Variants of a nanobody against pyrimidine/purine nucleoside phosphorylase

The target is pyrimidine/purine nucleoside phosphorylase: MLKHNSYFNGSVQSVGFERHGRRQTVGVIDAGEFHFSTEAPERMTVVAGELAVRFDGSQEWRAYPAGTSFEVAGKSGFDVKAAHPTGYLCEFL

The starting nanobody, numbered sequentially along its chain, is: QLQLVESGGGLVQAGGSMRLSCAASRNGLINAMGWHRQAPGKQRELVAKINGEDTDYADSVKGRFTISRDNTKNTVYLQMNSLKVEDTAVYYCAAEYGHGGTLYWGQGTQVTVSS

Predicted complex (target, then binder):
């Protein structure tokens, strides 16, 4: 069953689902800056637009245009910046 | 890893009012928040849930209880009016946290409605 999620007062929205035993979400991050914390490890794939990402423990921002992915360890987090609404796929590992 | 801290419970006379609060230890990826209750010998039941603009209430509390949320403080509130003896229960805060929506529970706060 599809599950709607809304974070940051509506600025980040996603739909969660499970496919072949793997939990996933497809979402949109509106223009802005947000911090994402993790419980399980995650793989984030940018599907439309671009994100600038700074992982917890780093001072470096890295750009991830559409078609690129990054992984985040569990019990960690990352900051994102989006200049425009940006679509993503998140897989829980 | 997410901690939920309830407050505001206690003893109240029937017909009275009480407000419960629940603060989350982290901001960010908190989706739905809500309240459940468990009376002695009963199963835990949903009382009220808030997810963005959407609210949902158990039939037994509609019109008497109001859930609200302050996203700047990651705090959910339950305003309980026109309390009845049958509202006596331990009230648990619940929150869906993280990208995966893991459900987290508070320790519970006792609400006792005396006749």

Every verdict on binding here is computed from predicted structures, with nothing measured.

The first mutant swaps the nanobody's leucine 29 to alanine, in the CDR1 loop, and the predicted effect is positive. Alanine rests against the same aromatic patch as leucine, the target's Tyr7, Phe8 and Phe36, so bulk seems unnecessary. In CDR3, His99 loses the target's Tyr88 and Phe92 but gains a backbone hydrogen bond with its Ser37, while Thr102 meets target Glu39. This mutant becomes the current lead.

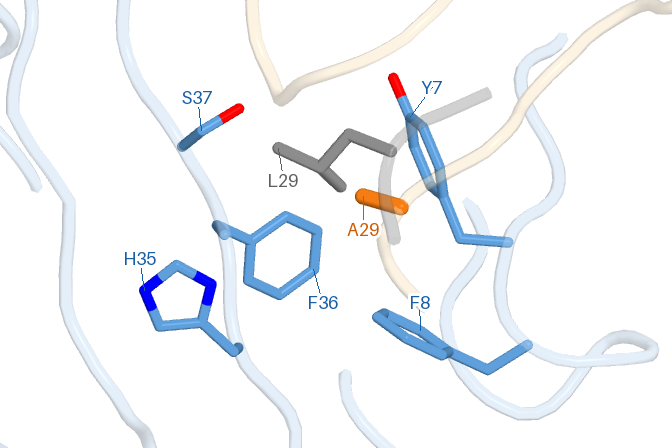
Leucine 29 (gray) to alanine (orange), with the target's Tyr7, Phe8 and Phe36 in blue. The close-ups each come from a single predicted structure, whose polar contacts are dashed; the description keeps to bonds found in a majority of the models.

Changing glycine 100 to serine in CDR3 is expected to hurt badly. The glycine backbone hydrogen bonds to the target's Arg23, whereas the mutant cannot be placed reliably. The loop, in its present form, may not accommodate a side chain here.

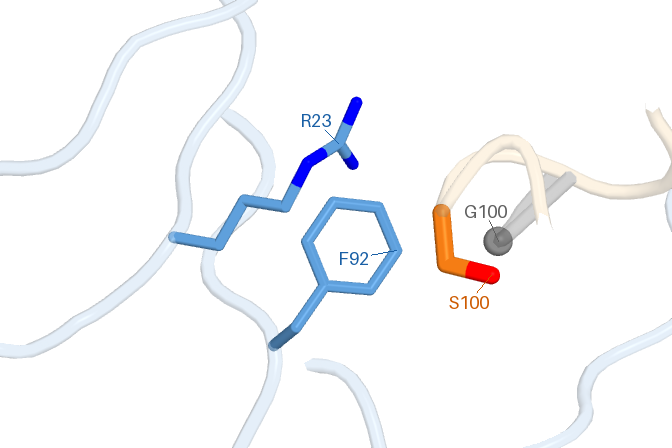
Glycine 100 to serine, beside the target's Arg23 and Phe92.

The next mutant combines aspartate 54 to glutamate in CDR2 with glycine 100 to serine and threonine 102 to arginine in CDR3. By the model, it is far less likely to bind. In the lead, these positions respectively graze the target's His4, bond to its Arg23 and lie against its Glu39. No convincing complex emerges, and the serine swap alone could account for that.

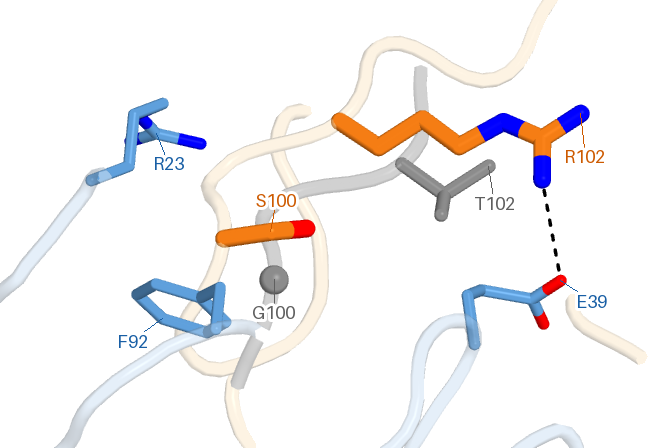
Glycine 100 to serine and threonine 102 to arginine, with the target's Arg23, Glu39 and Phe92.

Aspartate 54 to leucine, joined by glutamate 96 to aspartate and glycine 98 to isoleucine in CDR3, is predicted to be strongly deleterious. The mutant's placement is uncertain. A shorter acid might miss Glu96's salt bridge to target Lys3, and isoleucine might crowd the target's Tyr7 and Ser37, which Gly98 only brushes.

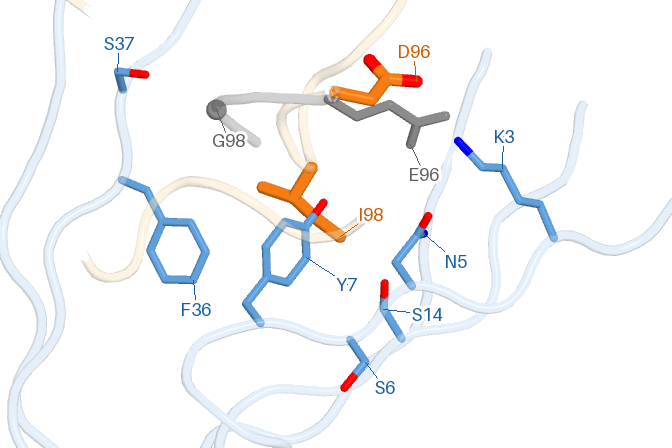
Glycine 98 to isoleucine and glutamate 96 to aspartate, overlaid on the lead's pose near the target's Lys3, Tyr7 and Ser37.

With alanine 29 to leucine, isoleucine 30 to tryptophan and histidine 99 to tryptophan, the predicted effect is sharply negative. The lead's Ile30 hardly reaches the target, but His99 sits against target Phe36 and Cys90 and hydrogen bonds to Glu42. Enlarging side chains in both CDR1 and CDR3 may spoil the fit, though there is no dependable structure to check.

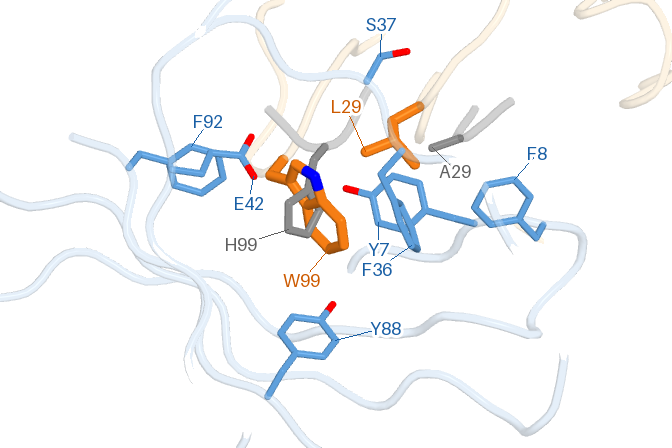
Histidine 99 to tryptophan and alanine 29 to leucine, with the target's Tyr7, Phe36 and Glu42.

Swapping glycine 100 to aspartate makes binding much less likely, by the model. A negative charge near the target's Arg23, glycine's backbone partner, sounds attractive, yet no clear binding mode appears. As with serine, the present loop may prefer glycine's flexibility.

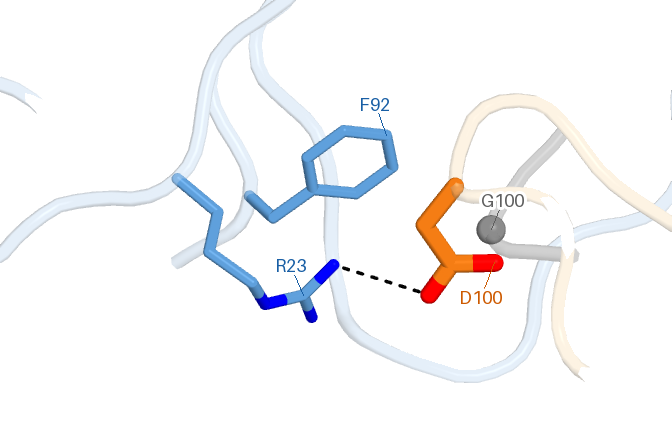
Glycine 100 to aspartate, near the target's Arg23 and Phe92.

Glycine 28 to proline in CDR1, paired with aspartate 54 to asparagine, is expected to hurt a great deal. The original residues only skim the target's Phe8 and His4, respectively, so contacts do not explain why the mutant finds no settled position. Proline might restrict the loop's backbone.

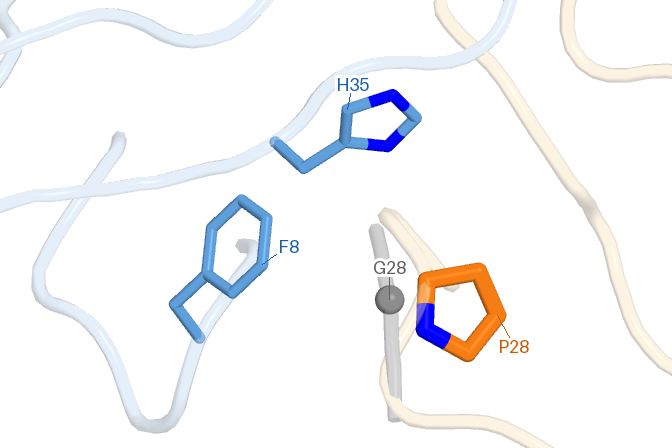
Glycine 28 to proline, with the target's Phe8 and His35.

Within CDR1, alanine 29 to tyrosine, isoleucine 30 to methionine and asparagine 31 to glycine are together predicted to be deleterious. The swaps put a large ring at the aromatic patch and remove Asn31's hydrogen bonds to the target's Asn5 and Ser6 backbone. The resulting complex is uncertain, and no single swap can be blamed.

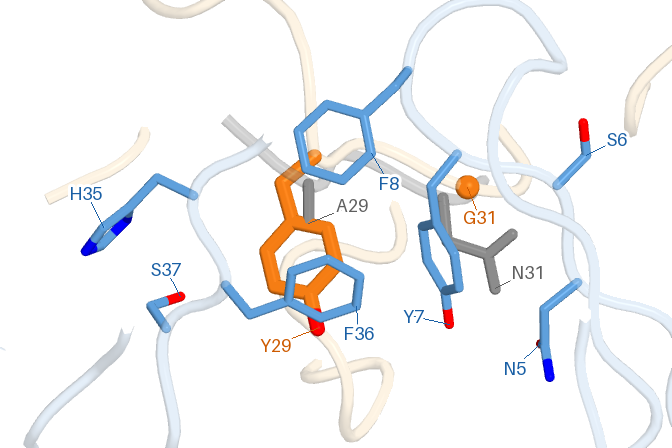
Alanine 29 to tyrosine and asparagine 31 to glycine, with the target's Asn5, Ser6, Tyr7 and Phe36.

Another mutant carries asparagine 31 to leucine, plus glycine 52 to serine and aspartate 54 to tryptophan in CDR2. Its predicted effect is negative. Leucine cannot make asparagine's side-chain hydrogen bonds, and CDR2 gains bulk where it lightly touched the target's Ser6 and His4. Without a trustworthy structure, either could be responsible. The Ala29 mutant remains the current lead.

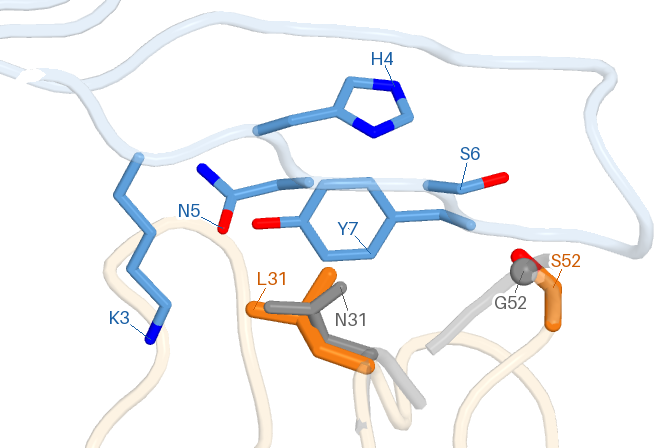
Asparagine 31 to leucine and glycine 52 to serine, with the target's His4, Asn5 and Ser6.

Changing alanine 29 to serine is expected to help. Serine stays against the target's Tyr7, Phe8 and Phe36, and its hydroxyl adds a hydrogen bond to the backbone of target Ser37. The nanobody's Tyr97 also gains packing and a hydrogen bond with Ser37. A small polar group apparently suits the edge of this patch, and Ser29 joins the current lead.

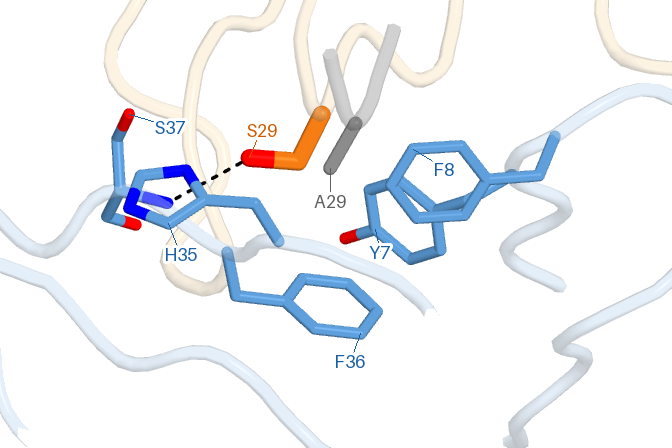
Alanine 29 to serine, among the target's Tyr7, Phe8, Phe36 and Ser37.

For histidine 99 to glutamine, the predicted effect is strongly negative. Glutamine keeps the hydrogen bond to target Glu42 and adds one to Tyr88, but gives up histidine's backbone bonds with the target's Tyr7 and Ser37 and its contact with Met44. The nanobody's Ser29 also slips off target Phe36. In this setting, the losses seem to outweigh the gains.

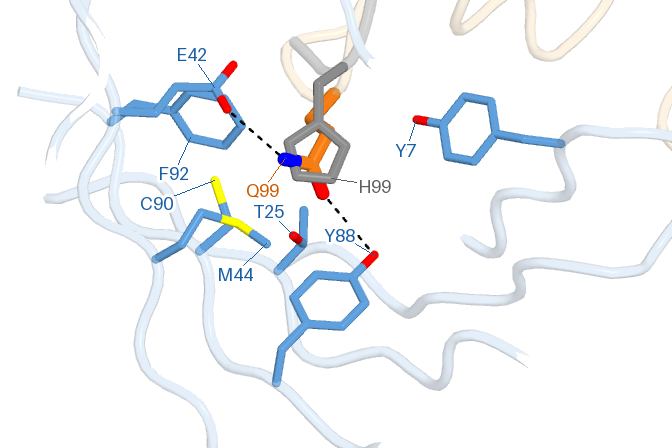
Histidine 99 to glutamine, with the target's Glu42, Met44, Tyr88 and Phe92.

Glycine 28 to asparagine with asparagine 31 to phenylalanine is predicted to be roughly neutral. The nanobody shifts, and Phe31 takes over the aromatic patch from Ser29, while Asn28 finds no lasting partner. Asn31's hydrogen bonds to the target's Asn5 and Ser6 are gone. It looks like an even trade, and the current lead stays.

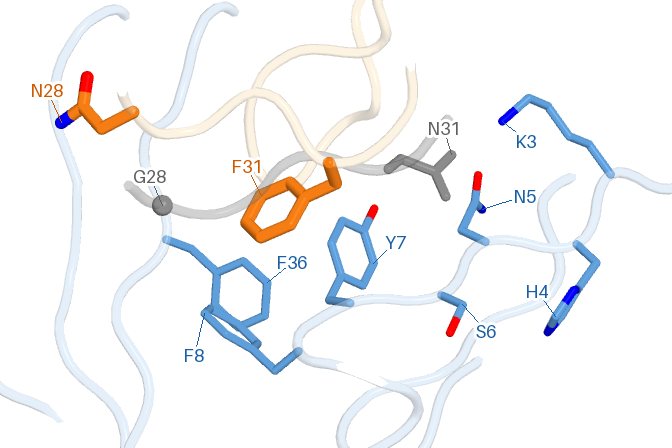
Asparagine 31 to phenylalanine and glycine 28 to asparagine, with the target's Tyr7, Phe8 and Phe36.

In CDR3, tyrosine 97 to histidine is expected to hurt severely. Tyrosine leans on the target's Ser37 and hydrogen bonds to it, while the mutant has no reliable placement. The smaller ring may be unable to hold that contact with the rest of the loop unchanged.

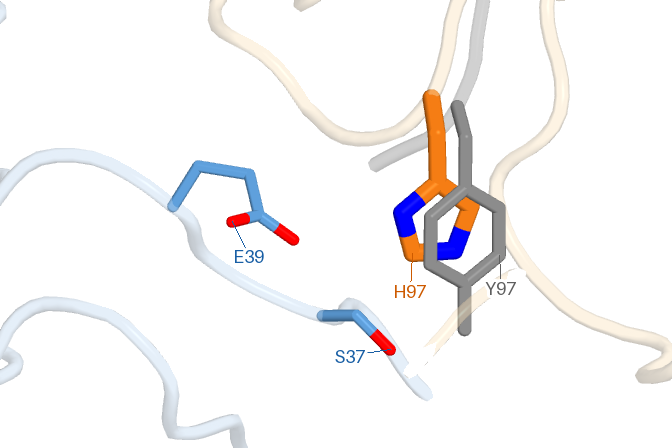
Tyrosine 97 to histidine, beside the target's Ser37 and Glu39.

Combining asparagine 31 to glycine with histidine 99 to glutamine is predicted to be highly beneficial. Gly31 gives up asparagine's hydrogen bonds and only grazes the target's Ser6 and Tyr7. Gln99 nestles among the target's Phe36, Tyr88, Cys90 and Phe92, hydrogen bonding to Glu42 and Tyr88, and this time Ser29 keeps its hold on target Phe36. Since Gln99 alone fares poorly, Gly31 makes the difference, perhaps by giving both loops room to settle. Both swaps enter the current lead.

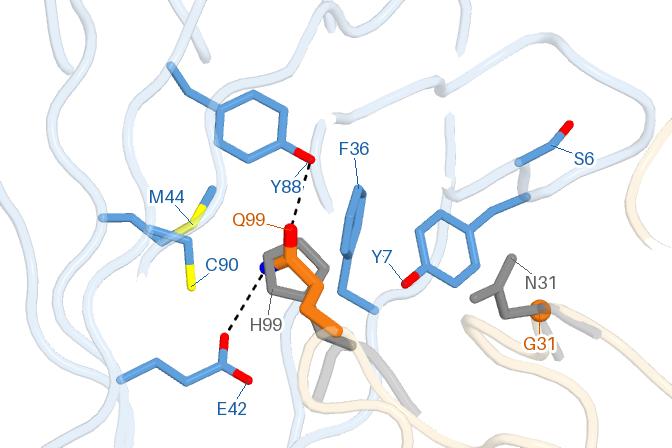
Histidine 99 to glutamine and asparagine 31 to glycine, with the target's Tyr7, Phe36, Glu42 and Tyr88.

A CDR3 mutant with tyrosine 97 to histidine, glycine 100 to serine and tyrosine 104 to arginine is more likely to bind, by the model. His97 keeps tyrosine's hydrogen bond to target Ser37 and adds one to Glu39. Ser100 retains the backbone bond to target Arg23 and now touches Phe92. Arg104 replaces a hydrogen bond to target Glu39 with a salt bridge, although it lies near the target's positively charged Lys75. His97 and Ser100 each fare badly in earlier settings, so they probably depend on the swaps around them. All three are carried into the current lead.

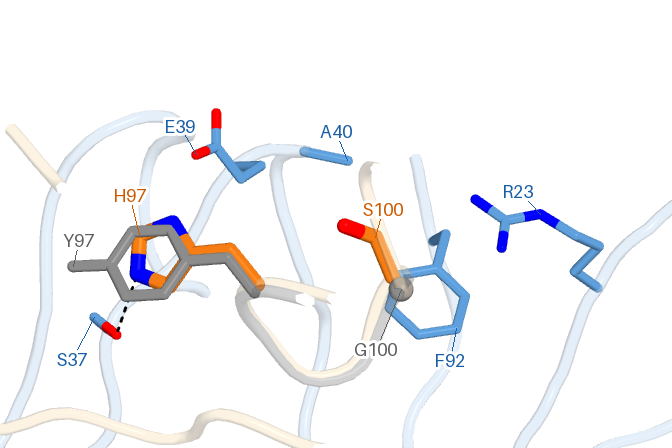
Tyrosine 97 to histidine and glycine 100 to serine, with the target's Arg23, Ser37, Glu39 and Phe92.

Swapping histidine 97 to tyrosine has a negative predicted effect. Tyrosine still lies against the target's Ser37 and Glu39 but hydrogen bonds only to Ser37, and the nanobody's Ser29 loses the bond from its own backbone to that residue. Histidine's ability to bridge both target residues seems to matter here, so it stays.

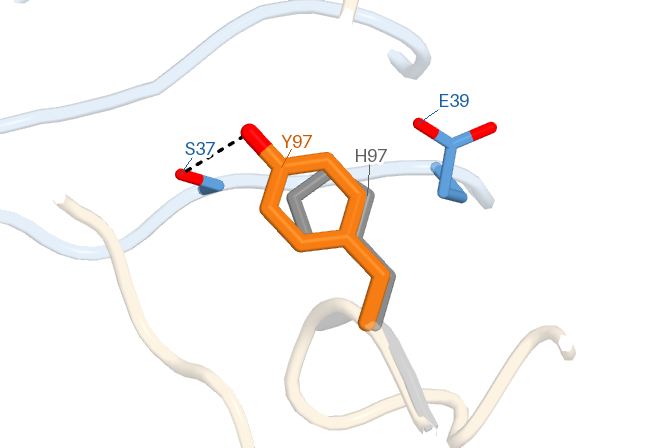
Histidine 97 to tyrosine, next to the target's Ser37 and Glu39.

The best design overall differs from the start by Ser29, Gly31, His97, Gln99, Ser100 and Arg104. Its interface is confidently predicted, and by the model it is far more likely to bind than the starting nanobody.

Its sequence is: QLQLVESGGGLVQAGGSMRLSCAASRNGSIGAMGWHRQAPGKQRELVAKINGEDTDYADSVKGRFTISRDNTKNTVYLQMNSLKVEDTAVYYCAAEHGQSGTLRWGQGTQVTVSS

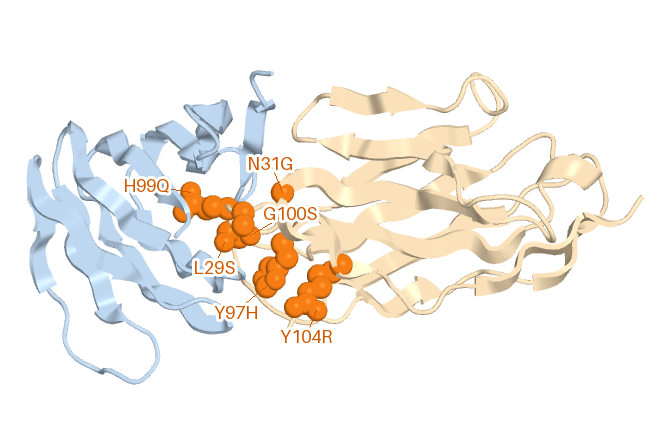
The whole final complex, with the target in pale blue, the nanobody in pale orange and side chains that differ from the start as orange spheres.

Against this target, the predictions favor a small residue at nanobody position 29, preferably serine, which can touch the target's Tyr7, Phe8 and Phe36 while bonding to its Ser37. At position 99 they favor glutamine, reaching between the target's aromatic rings to bond with Glu42 and Tyr88, provided glycine accompanies it at 31. In that setting, they favor surrounding target Glu39 with a hydrogen bond from His97, packing from Thr102 and a positive charge from Arg104, while the Ser100 backbone holds target Arg23. The nanobody's Glu96 supplies a salt bridge to target Lys3, and its Asn51 and framework Asn71 hydrogen bond to the target's His4 backbone and Asn9, respectively.

The predictions disfavor large side chains at 29 and, where tried, aspartate at 100. Combinations that add bulk at 98 or 99, shorten the acid at 96 or put proline at 28 also fare poorly, though individual blame is uncertain. Above all, they favor keeping partner swaps together: His97, Gln99 and Ser100 are each expected to hurt when introduced alone, yet all belong to the best design.